# Nanobody substitutions against a Gemmatimonadota GNAT family N-acetyltransferase

Target, a GNAT family N-acetyltransferase from a Gemmatimonadota bacterium: MVRGAVRLEYKMTITIREAKKADIAAVLSMQEDLTSEGAIWGYGPDSAEVWNDRNLDWLFLAIDGCEPVGFIYSEERPYRGECVFPEGSRILEIIELYVRPESRHSGTGWQLVKTVQSKAKAAGFSHMRLYSAAKRFDDILAFYRDCGFTPWYLEMVKPIETE

Starting binder, a 117-residue nanobody (VHH): QVQLQESGGGLVQAGGSLRLSCKASGIYLKYATVTWYRQAPGKERELVALILTDDTIYTVDSVKGRFTISRDNVQNTVYLEMNNLKPEDTAVYYCNAFKLIGRYDYWGQGTQVTVSS

The predicted pose of the binder on its target:
């Protein structure tokens, strides 16, 4: 009965929040989904135990309504004399960034990165970095450039054909 | 807590066999490059064999044909089968796991292999 029915189309609002210990199950589930996509060279899910050693202060979730739709996890990395960083830099590395396919191209990934960047600035970090093994390299490069990252290192591979 | 534990070392006569095990907890070895190293007294640590996440294997020439690396994903364990052992194989054998995403590098404590003539 169309007359008198209200079609409720909400644009579900994405919120970003810090993860709690109870959220680790959702993170592991999203890592399984990412593994199944086959989008990242060498990627597989973590065991639950790995999260006992990780600093959850740097784990953020993207929530759509009540459903986790993405996460970002970062770690501080020591300055090792890389030429791209001033001496003594405090460096935060994005280890993983994931957004469910349904929520991609909606700004969710950008919001996750900006949230981490804001906390990192307040905590006294001077730089962020990342490594990517994404198979869709051009898409990932464009995304991170839009987030303000500059590539400074590239590794490439070429098979040598044998007859 | 991520841990690698080597086992299976011991004393063996020349020409004998041993199987070393590297069992992991806290990570899945299926998604890591696992490498066996060894270090003899007074020598630098040297690579012996490795297995990549796609099961590609490399073994150094000095042990090729005698040592075989393999992985059991159900037991989360990597093995080094060592056959036709020689006194020069005497060393502490170490397991290393490298996880590309996050660039995590984990080491075991080592297991002693001693080959008597």
């Amino acid at each position: 009965m169309v007359r008198g029915a209200v079609r409720l189309e909400y644009k579900m609002t994405i919120t970003i929040r810090e993860a709690k210990k109870a959220d680790i199950a959702a993170v592991l589930s999203m890592q399984e989904d990412l593994t199944s996509e086959g989008a990242i060279w060498g990627y597989g899910p973590d065991s639950a135990e790995v999260w006992n050693d990780r600093n959850l202060d740097w784990l953020f979730l993207a929530i759509d309504g009540c459903e986790p739709v993405g996460f970002i996890y970062s770690e501080e990395r020591p300055y090792r004399g890389e030429c791209v960083f001033p001496e003594g830099s405090r460096i935060l590395e994005i280890i993983e960034l994931y957004v469910r396919p349904e929520s991609r191209h909606s700004g969710t990934g950008w919001q996750l990165v900006k949230t981490v960047q804001s906390k990192a600035k307040a905590a006294g970090f001077s730089h962020m970095r990342l490594y990517s093994a994404a198979k869709r390299f051009d898409d990932i490069l464009a995304f991170y450039r839009d987030c303000g990252f500059t590539p400074w290192y590239l590794e490439m591979v070429k098979p040598i054909e044998t007859e | 807590q991520v841990q690698l534990q080597e086992s299976g070392g011991g004393l063996v006569q020349a020409g004998g066999s041993l199987r070393l095990s590297c069992k992991a907890s806290g990570i899945y070895l299926k998604y890591a490059t696992v490498t066996w190293y060894r270090q003899a007294p007074g020598k630098e640590r040297e690579l012996v064999a490795l297995i990549l996440t796609d099961d590609t294997i490399y073994t150094v020439d000095s042990v090729k044909g005698r040592f075989t690396i393999s992985r059991d994903n159900v037991q989360n364990t990597v093995y080094l089968e060592m056959n036709n052992l020689k006194p020069e194989d005497t060393a502490v054998y170490y397991c290393n796991a490298f996880k590309l995403i996050g660039r995590y590098d984990y080491w075991g404590q080592g297991t002693q292999v001693t080959v008597s003539s």

The target site combines a loop from Ile40 to Ser47, neighboring helix residues such as Glu49 and Asp53, and strand residues including Glu75, Glu93 and Glu96. It is rich in acidic groups, interspersed with arginines and tyrosines. The nanobody approaches with CDR1 (positions 26, 28 and 31) and CDR3 (99 and 101 to 104). Numbering is sequential along each chain and follows no antibody scheme.

All structures and effects on binding here are computed predictions, not measurements. Every substitution is in the binder, and each mutant is built on and compared with the working design, the best one so far.

## 1. G26N and G102Y

Both binder glycines make backbone hydrogen bonds, Gly26 in CDR1 to target Ser47 and Gly102 in CDR3 to target Arg77. Carrying G26N and G102Y, the binder is predicted to attach much less firmly.

The mutant has no reliable placement on the target. Glycine fits tight spaces and unusual backbone angles, so either replacement could be disruptive. The starting sequence remains the working design.

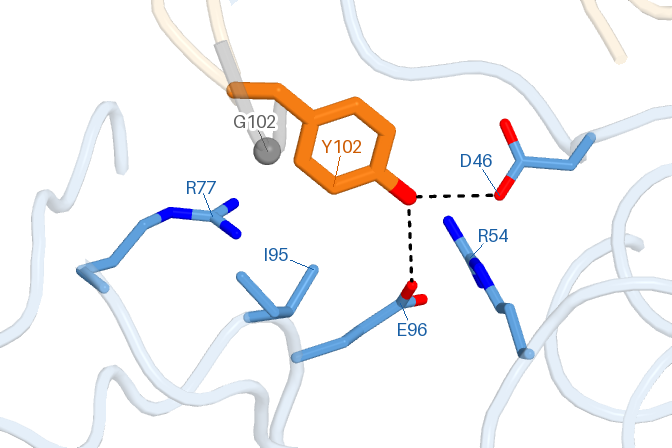
G102Y with target Asp46, Arg54, Arg77, Ile95 and Glu96, showing the old side chain in gray, the new one in orange and target residues in blue. Only one of the repeated predictions is pictured each time, with dashes for its possible hydrogen bonds; a bond that most other predictions lack is treated as absent in the text.

## 2. G26D and A32N

In CDR1, Gly26 hydrogen-bonds through its backbone to target Ser47, while Ala32 has no lasting contact with the target. The predicted verdict on G26D with A32N is improved binding, and this becomes the working design.

Asp26 keeps the backbone bond and rests against target Glu49, although it lies near the like-charged target Asp53. Asn32 stays off the target. The added contact may outweigh the repulsion, but neither substitution is tested alone.

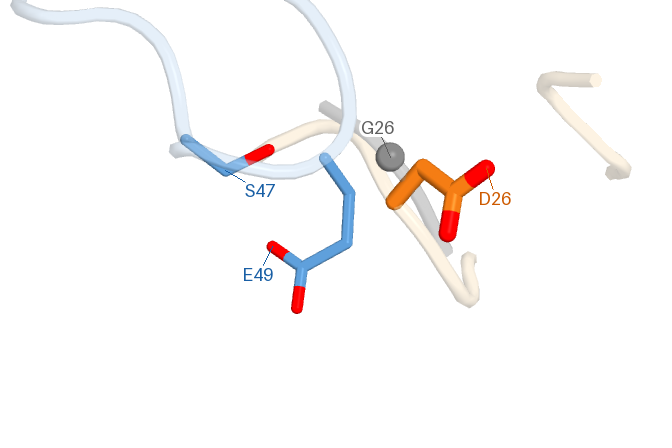
G26D with target Ser47 and Glu49.

## 3. G102S

This substitution adds a small polar side chain at binder Gly102, whose backbone bonds to target Arg77. Variant G102S is annotated as strongly affinity-lowering in the prediction and is set aside.

No dependable binding mode emerges. Since even serine is poorly tolerated, CDR3 probably needs glycine's compactness or backbone freedom here.

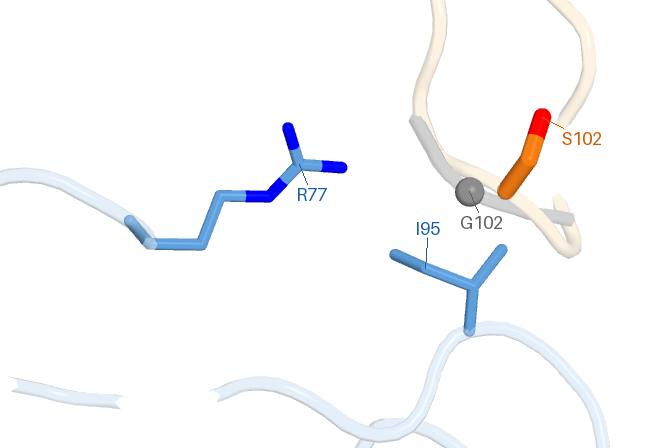
G102S with target Arg77 and Ile95.

## 4. L52Y and D105E

Neither Leu52 in CDR2 nor Asp105 in CDR3 touches the target consistently. With L52Y and D105E, the binder is expected to attach more firmly, and both join the working design.

Tyr52 and Glu105 also make no steady contact, and binder Tyr28 loses its contact with target Asp46. The contacts do not explain the gain, though an indirect effect on loop shape is possible.

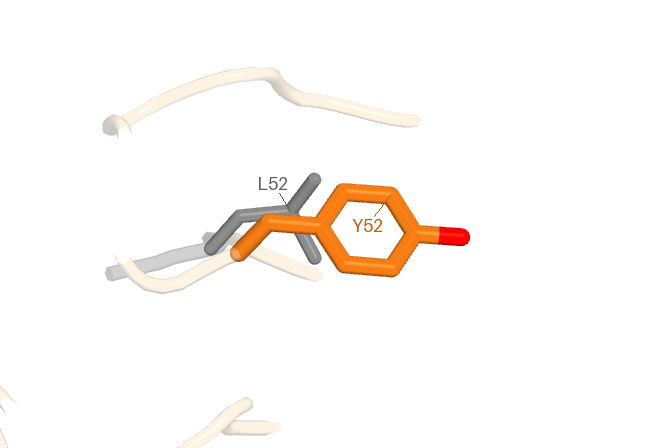
L52Y, with no target residue near enough to be drawn.

## 5. I101V and R103G

In CDR3, Ile101 lies against target Ile40, Tyr43 and Glu96. Arg103 leans on target Tyr131 and forms a salt bridge with Glu93, close to the target's positive Arg77 and Arg129. The computed verdict on I101V with R103G is sharply reduced binding, so neither is kept.

The binder's position becomes uncertain. Valine trims only one carbon, whereas glycine removes the whole arginine side chain, making R103G the likelier but unproven cause.

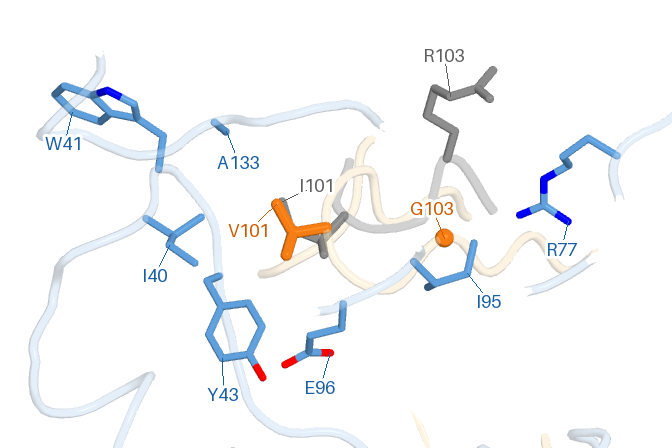
I101V and R103G with target residues including Ile40, Tyr43, Arg77 and Glu96.

## 6. R103N

Binder Arg103, which reaches target Glu93 and Tyr131, is now replaced alone. Variant R103N is predicted to be strongly affinity-lowering and is dropped.

Asn103 only grazes those residues, and the return of binder Tyr28's contact with target Asp46 does not compensate. Arginine's reach and charge appear to be worth more than relief from the positive target residues nearby.

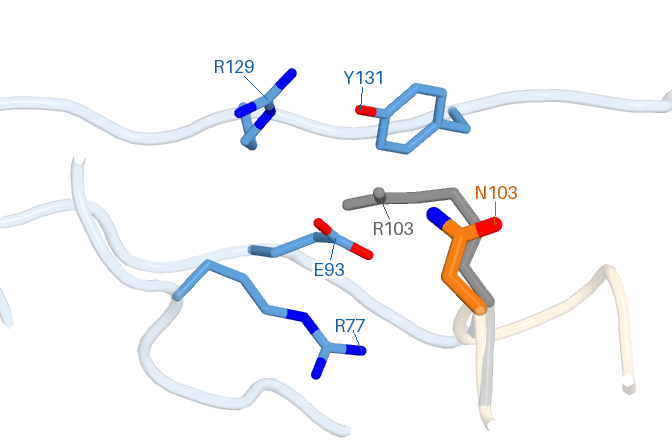
R103N with target Arg77, Glu93, Arg129 and Tyr131.

## 7. I27D

Ile27 in CDR1 just brushes target Val50. Carrying I27D, the binder is predicted to hold the target less firmly, and the working design keeps Ile27.

Asp27 makes fuller contact with Val50, and binder Tyr28 regains target Asp46. However, the new carboxylate sits near that same acidic Asp46 and against a nonpolar valine, which probably costs more than the added contact provides.

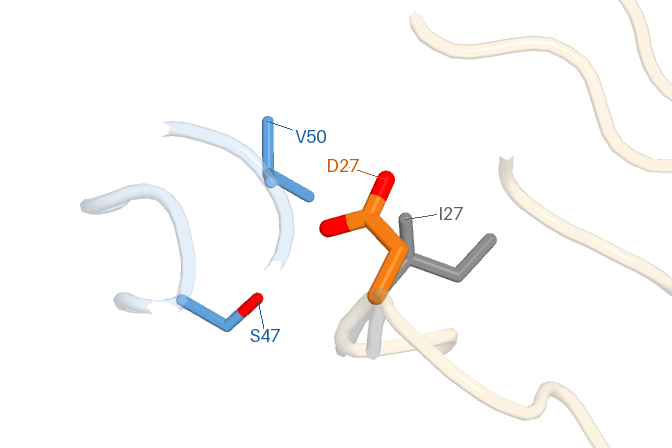
I27D with target Ser47 and Val50.

## 8. R103W and Y104N

Binder Arg103 contacts target Glu93 and Tyr131. Its neighbor Tyr104 hydrogen-bonds to target Arg54 and Glu75 and lies against both, as well as Ile95. The modelled verdict on R103W with Y104N is greatly reduced binding, and the pair is discarded.

The complex has no trustworthy arrangement. Tryptophan offers bulk without arginine's charge, and asparagine lacks tyrosine's ring and reach. Either loss could matter.

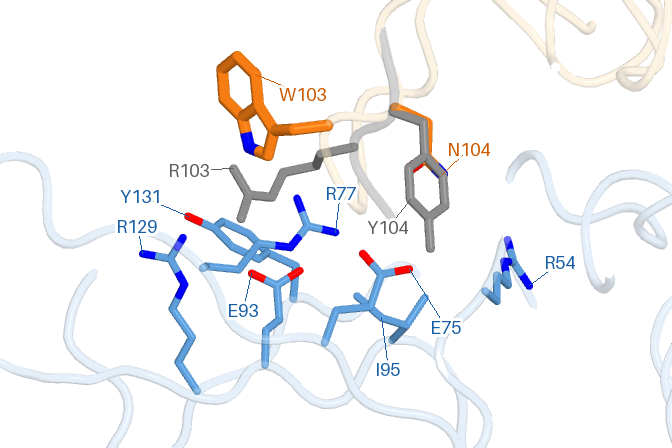
R103W and Y104N, laid onto the earlier design's pose, with target residues including Arg54, Glu75, Glu93 and Tyr131.

## 9. K99N and R103S

Both CDR3 residues form salt bridges, Lys99 with target Asp46 and Arg103 with target Glu93. Arg103 also rests on target Tyr131. The variant with K99N and R103S is annotated as severely affinity-lowering in the prediction and is not retained.

The mutant finds no convincing placement. Short neutral side chains cannot replace these salt bridges, which plausibly matters on an acidic surface, although the share due to Lys99 is unknown.

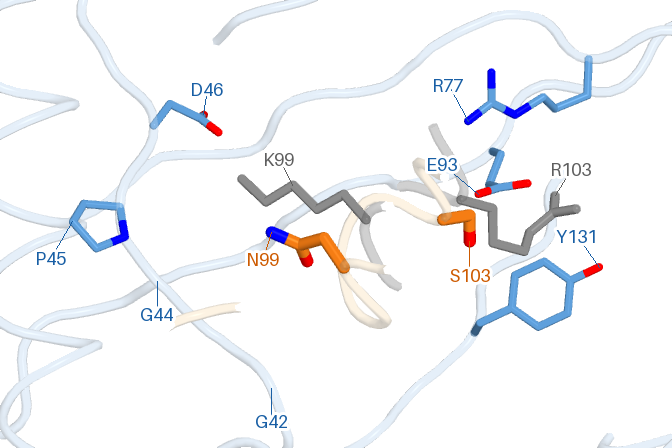
K99N and R103S with target residues including Asp46, Arg77, Glu93 and Tyr131.

## 10. Y28R

In the working design, Tyr28 of CDR1 rests against target Ser47. Carrying Y28R, the binder is expected to attach far less firmly, so the tyrosine stays.

Arg28 forms a salt bridge with target Glu32 but gives up Ser47. A flat ring against the target loop seems more useful than a flexible side chain reaching for a charge elsewhere.

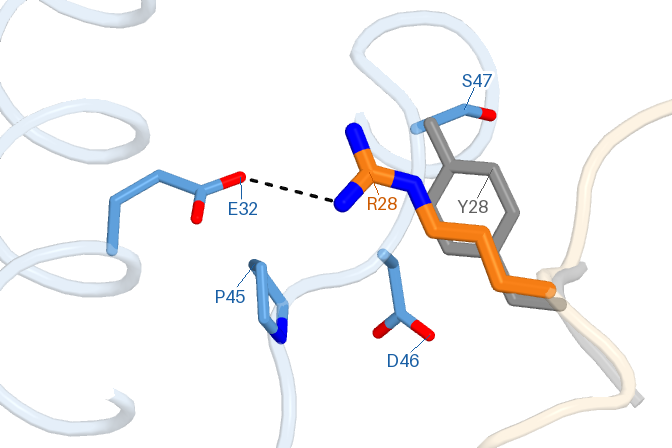
Y28R with target Glu32, Pro45, Asp46 and Ser47.

## 11. I101T

Binder Ile101 touches target Ile40, Tyr43 and Glu96. The predicted verdict on I101T is improved binding, and the substitution enters the working design.

Thr101 keeps Tyr43 and Glu96 but lets go of Ile40, while binder Lys99 gains a hydrogen bond to the backbone of target Gly44. Threonine is branched like isoleucine but smaller and more polar. It may suit this partly charged patch and let CDR3 settle against the target loop.

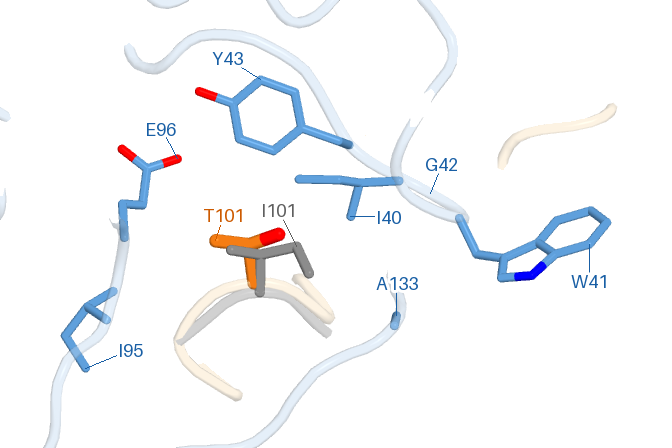
I101T with target residues including Ile40, Tyr43 and Glu96.

## 12. R103P

In the new working design, Arg103 still lies on target Tyr131 near Arg129, though its salt bridge to Glu93 is no longer seen. Variant R103P is computed to be strongly affinity-lowering and is left behind.

No reliable pose remains. Proline cannot reach as arginine does, and it restricts the backbone beside binder Gly102. Arginine's value may therefore extend beyond the salt bridge.

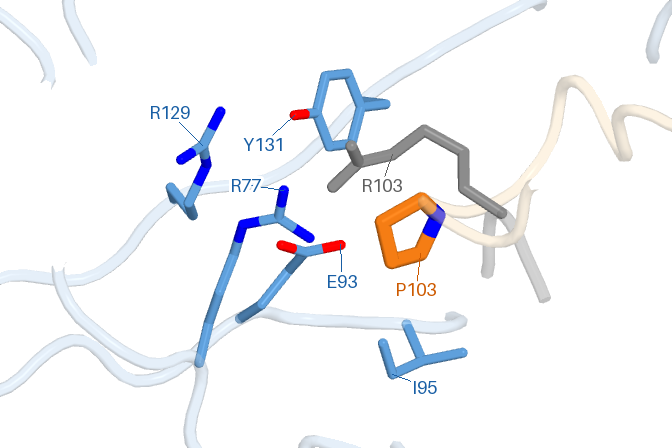
R103P with target residues including Glu93, Arg129 and Tyr131.

## 13. Y28D and T101I

Binder Tyr28 now lies against target Asp46 and Ser47, and Thr101 against target Tyr43 and Glu96. With Y28D and the reversion T101I, the binder is predicted to attach less firmly, so the working design stands.

Asp28 has no stable contact, and Ile101 touches target Ile40 and Tyr43 but not Glu96. Binder Asp26 is no longer near target Asp53, and binder Lys99 loses its bond to target Gly44. That bond's loss mirrors mutant 11, though removing the ring at 28 may also contribute.

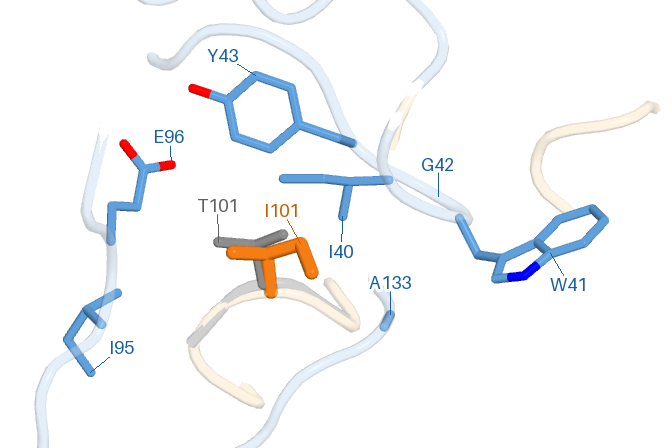
T101I with target residues including Ile40, Tyr43 and Glu96.

## 14. Y28P and Y31E

These CDR1 tyrosines cover adjoining parts of the target loop, Tyr28 at Asp46 and Ser47, and Tyr31 at Gly44 and Pro45. The predicted verdict on Y28P with Y31E is much weaker binding, and neither is adopted.

The binder cannot be placed with any certainty. Losing both rings probably strips away CDR1's main contact surface, and glutamate adds negative charge to an already acidic region. Their separate effects are unresolved.

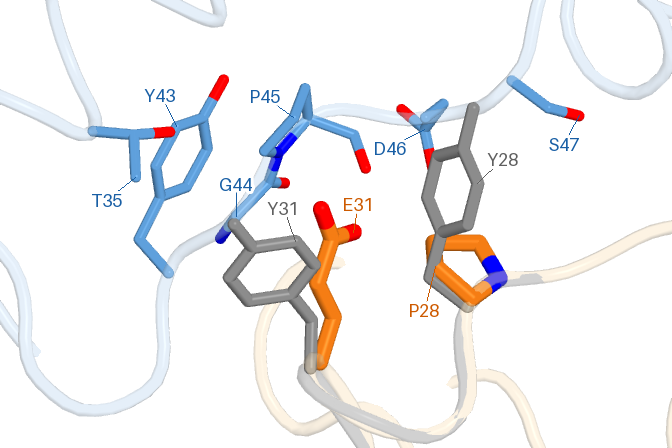
Y28P and Y31E, laid onto the earlier design's pose, with target residues including Gly44, Pro45, Asp46 and Ser47.

## 15. Y28K and R103E

Binder Tyr28 contacts target Asp46 and Ser47, while Arg103 contacts target Tyr131 near Arg129. The variant combining Y28K and R103E is annotated as strongly affinity-lowering in the model and is not carried forward.

Again there is no dependable pose. Lysine might seem to complement Asp46, and glutamate Arg129, but both displace residues whose single replacements were already costly. Glu103 could also be repelled by target Glu93.

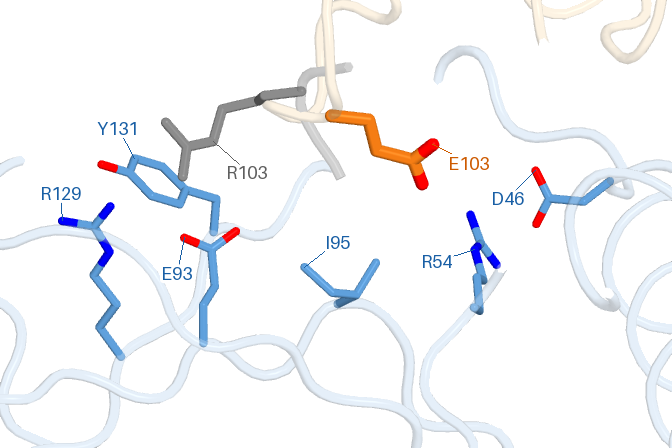
R103E, laid onto the earlier design's pose, with target residues including Glu93, Arg129 and Tyr131.

## 16. G102Q

Binder Gly102 contributes its backbone hydrogen bond to target Arg77. Carrying G102Q, the binder is predicted to attach much less firmly, and the glycine is kept.

Gln102 preserves that bond, adds hydrogen bonds to target Asp46 and Glu96, and touches target Ile95. Binder Tyr31 gains target Tyr43, while Thr101 loses Glu96. These mostly added contacts do not explain the drop. As with serine and tyrosine, a side chain here may strain or shift CDR3.

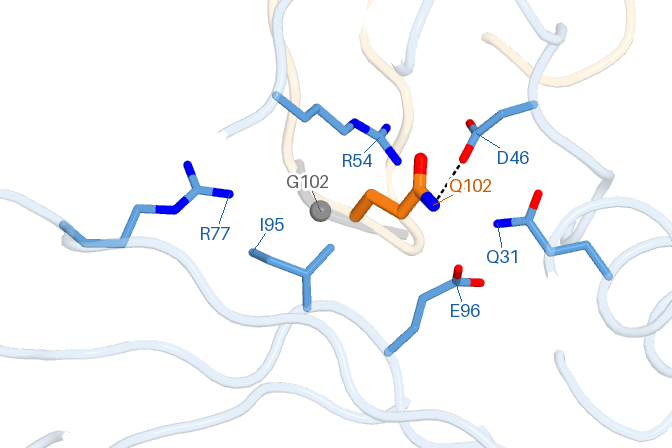
G102Q with target residues including Asp46, Arg77, Ile95 and Glu96.

## What this target wants from a binder

The best design is mutant 11, which carries G26D, A32N, L52Y, I101T and D105E. Its predicted binding is far better than that of the start, and its interface is modelled with confidence.

Final sequence: QVQLQESGGGLVQAGGSLRLSCKASDIYLKYNTVTWYRQAPGKERELVALIYTDDTIYTVDSVKGRFTISRDNVQNTVYLEMNNLKPEDTAVYYCNAFKLTGRYEYWGQGTQVTVSS

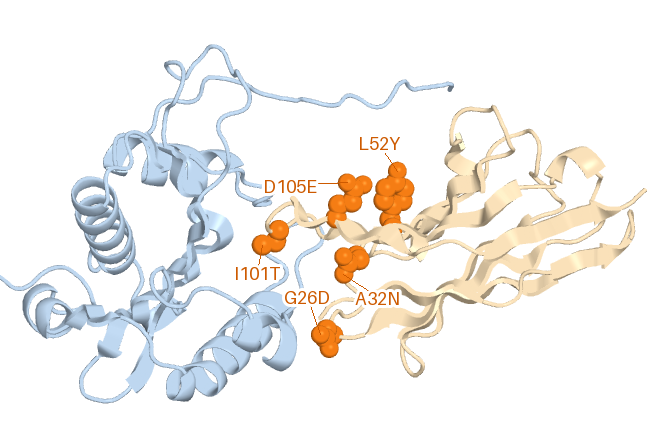
The whole final complex, with the target in pale blue, the binder in pale orange and side chains that differ from the start as orange spheres.

In CDR3, the predictions favor glycine at 102, bonded through its backbone to target Arg77, and a long, positive arginine at 103 against target Tyr131. Small, polar threonine is preferred to isoleucine at 101, beside target Tyr43 and Glu96. Binder Lys99 engages target Asp46 and Gly44, and binder Tyr104 bonds to target Glu75. Both look worth keeping, although neither is changed alone.

In CDR1, the predictions favor tyrosine at 28 and, with less direct evidence, at 31, together covering the target loop from Gly44 to Ser47. Aspartate is accommodated at 26, where it keeps the backbone bond to target Ser47. Binder Asn32, Tyr52 and Glu105 arrive in favorable pairs but have no clear interface role.

The predictions disfavor adding a side chain at 102, replacing Arg103, placing aspartate at 27 and trading the ring at 28 for a charge. A new salt bridge or extra hydrogen bonds do not appear to make up for losing the residues that fit this surface.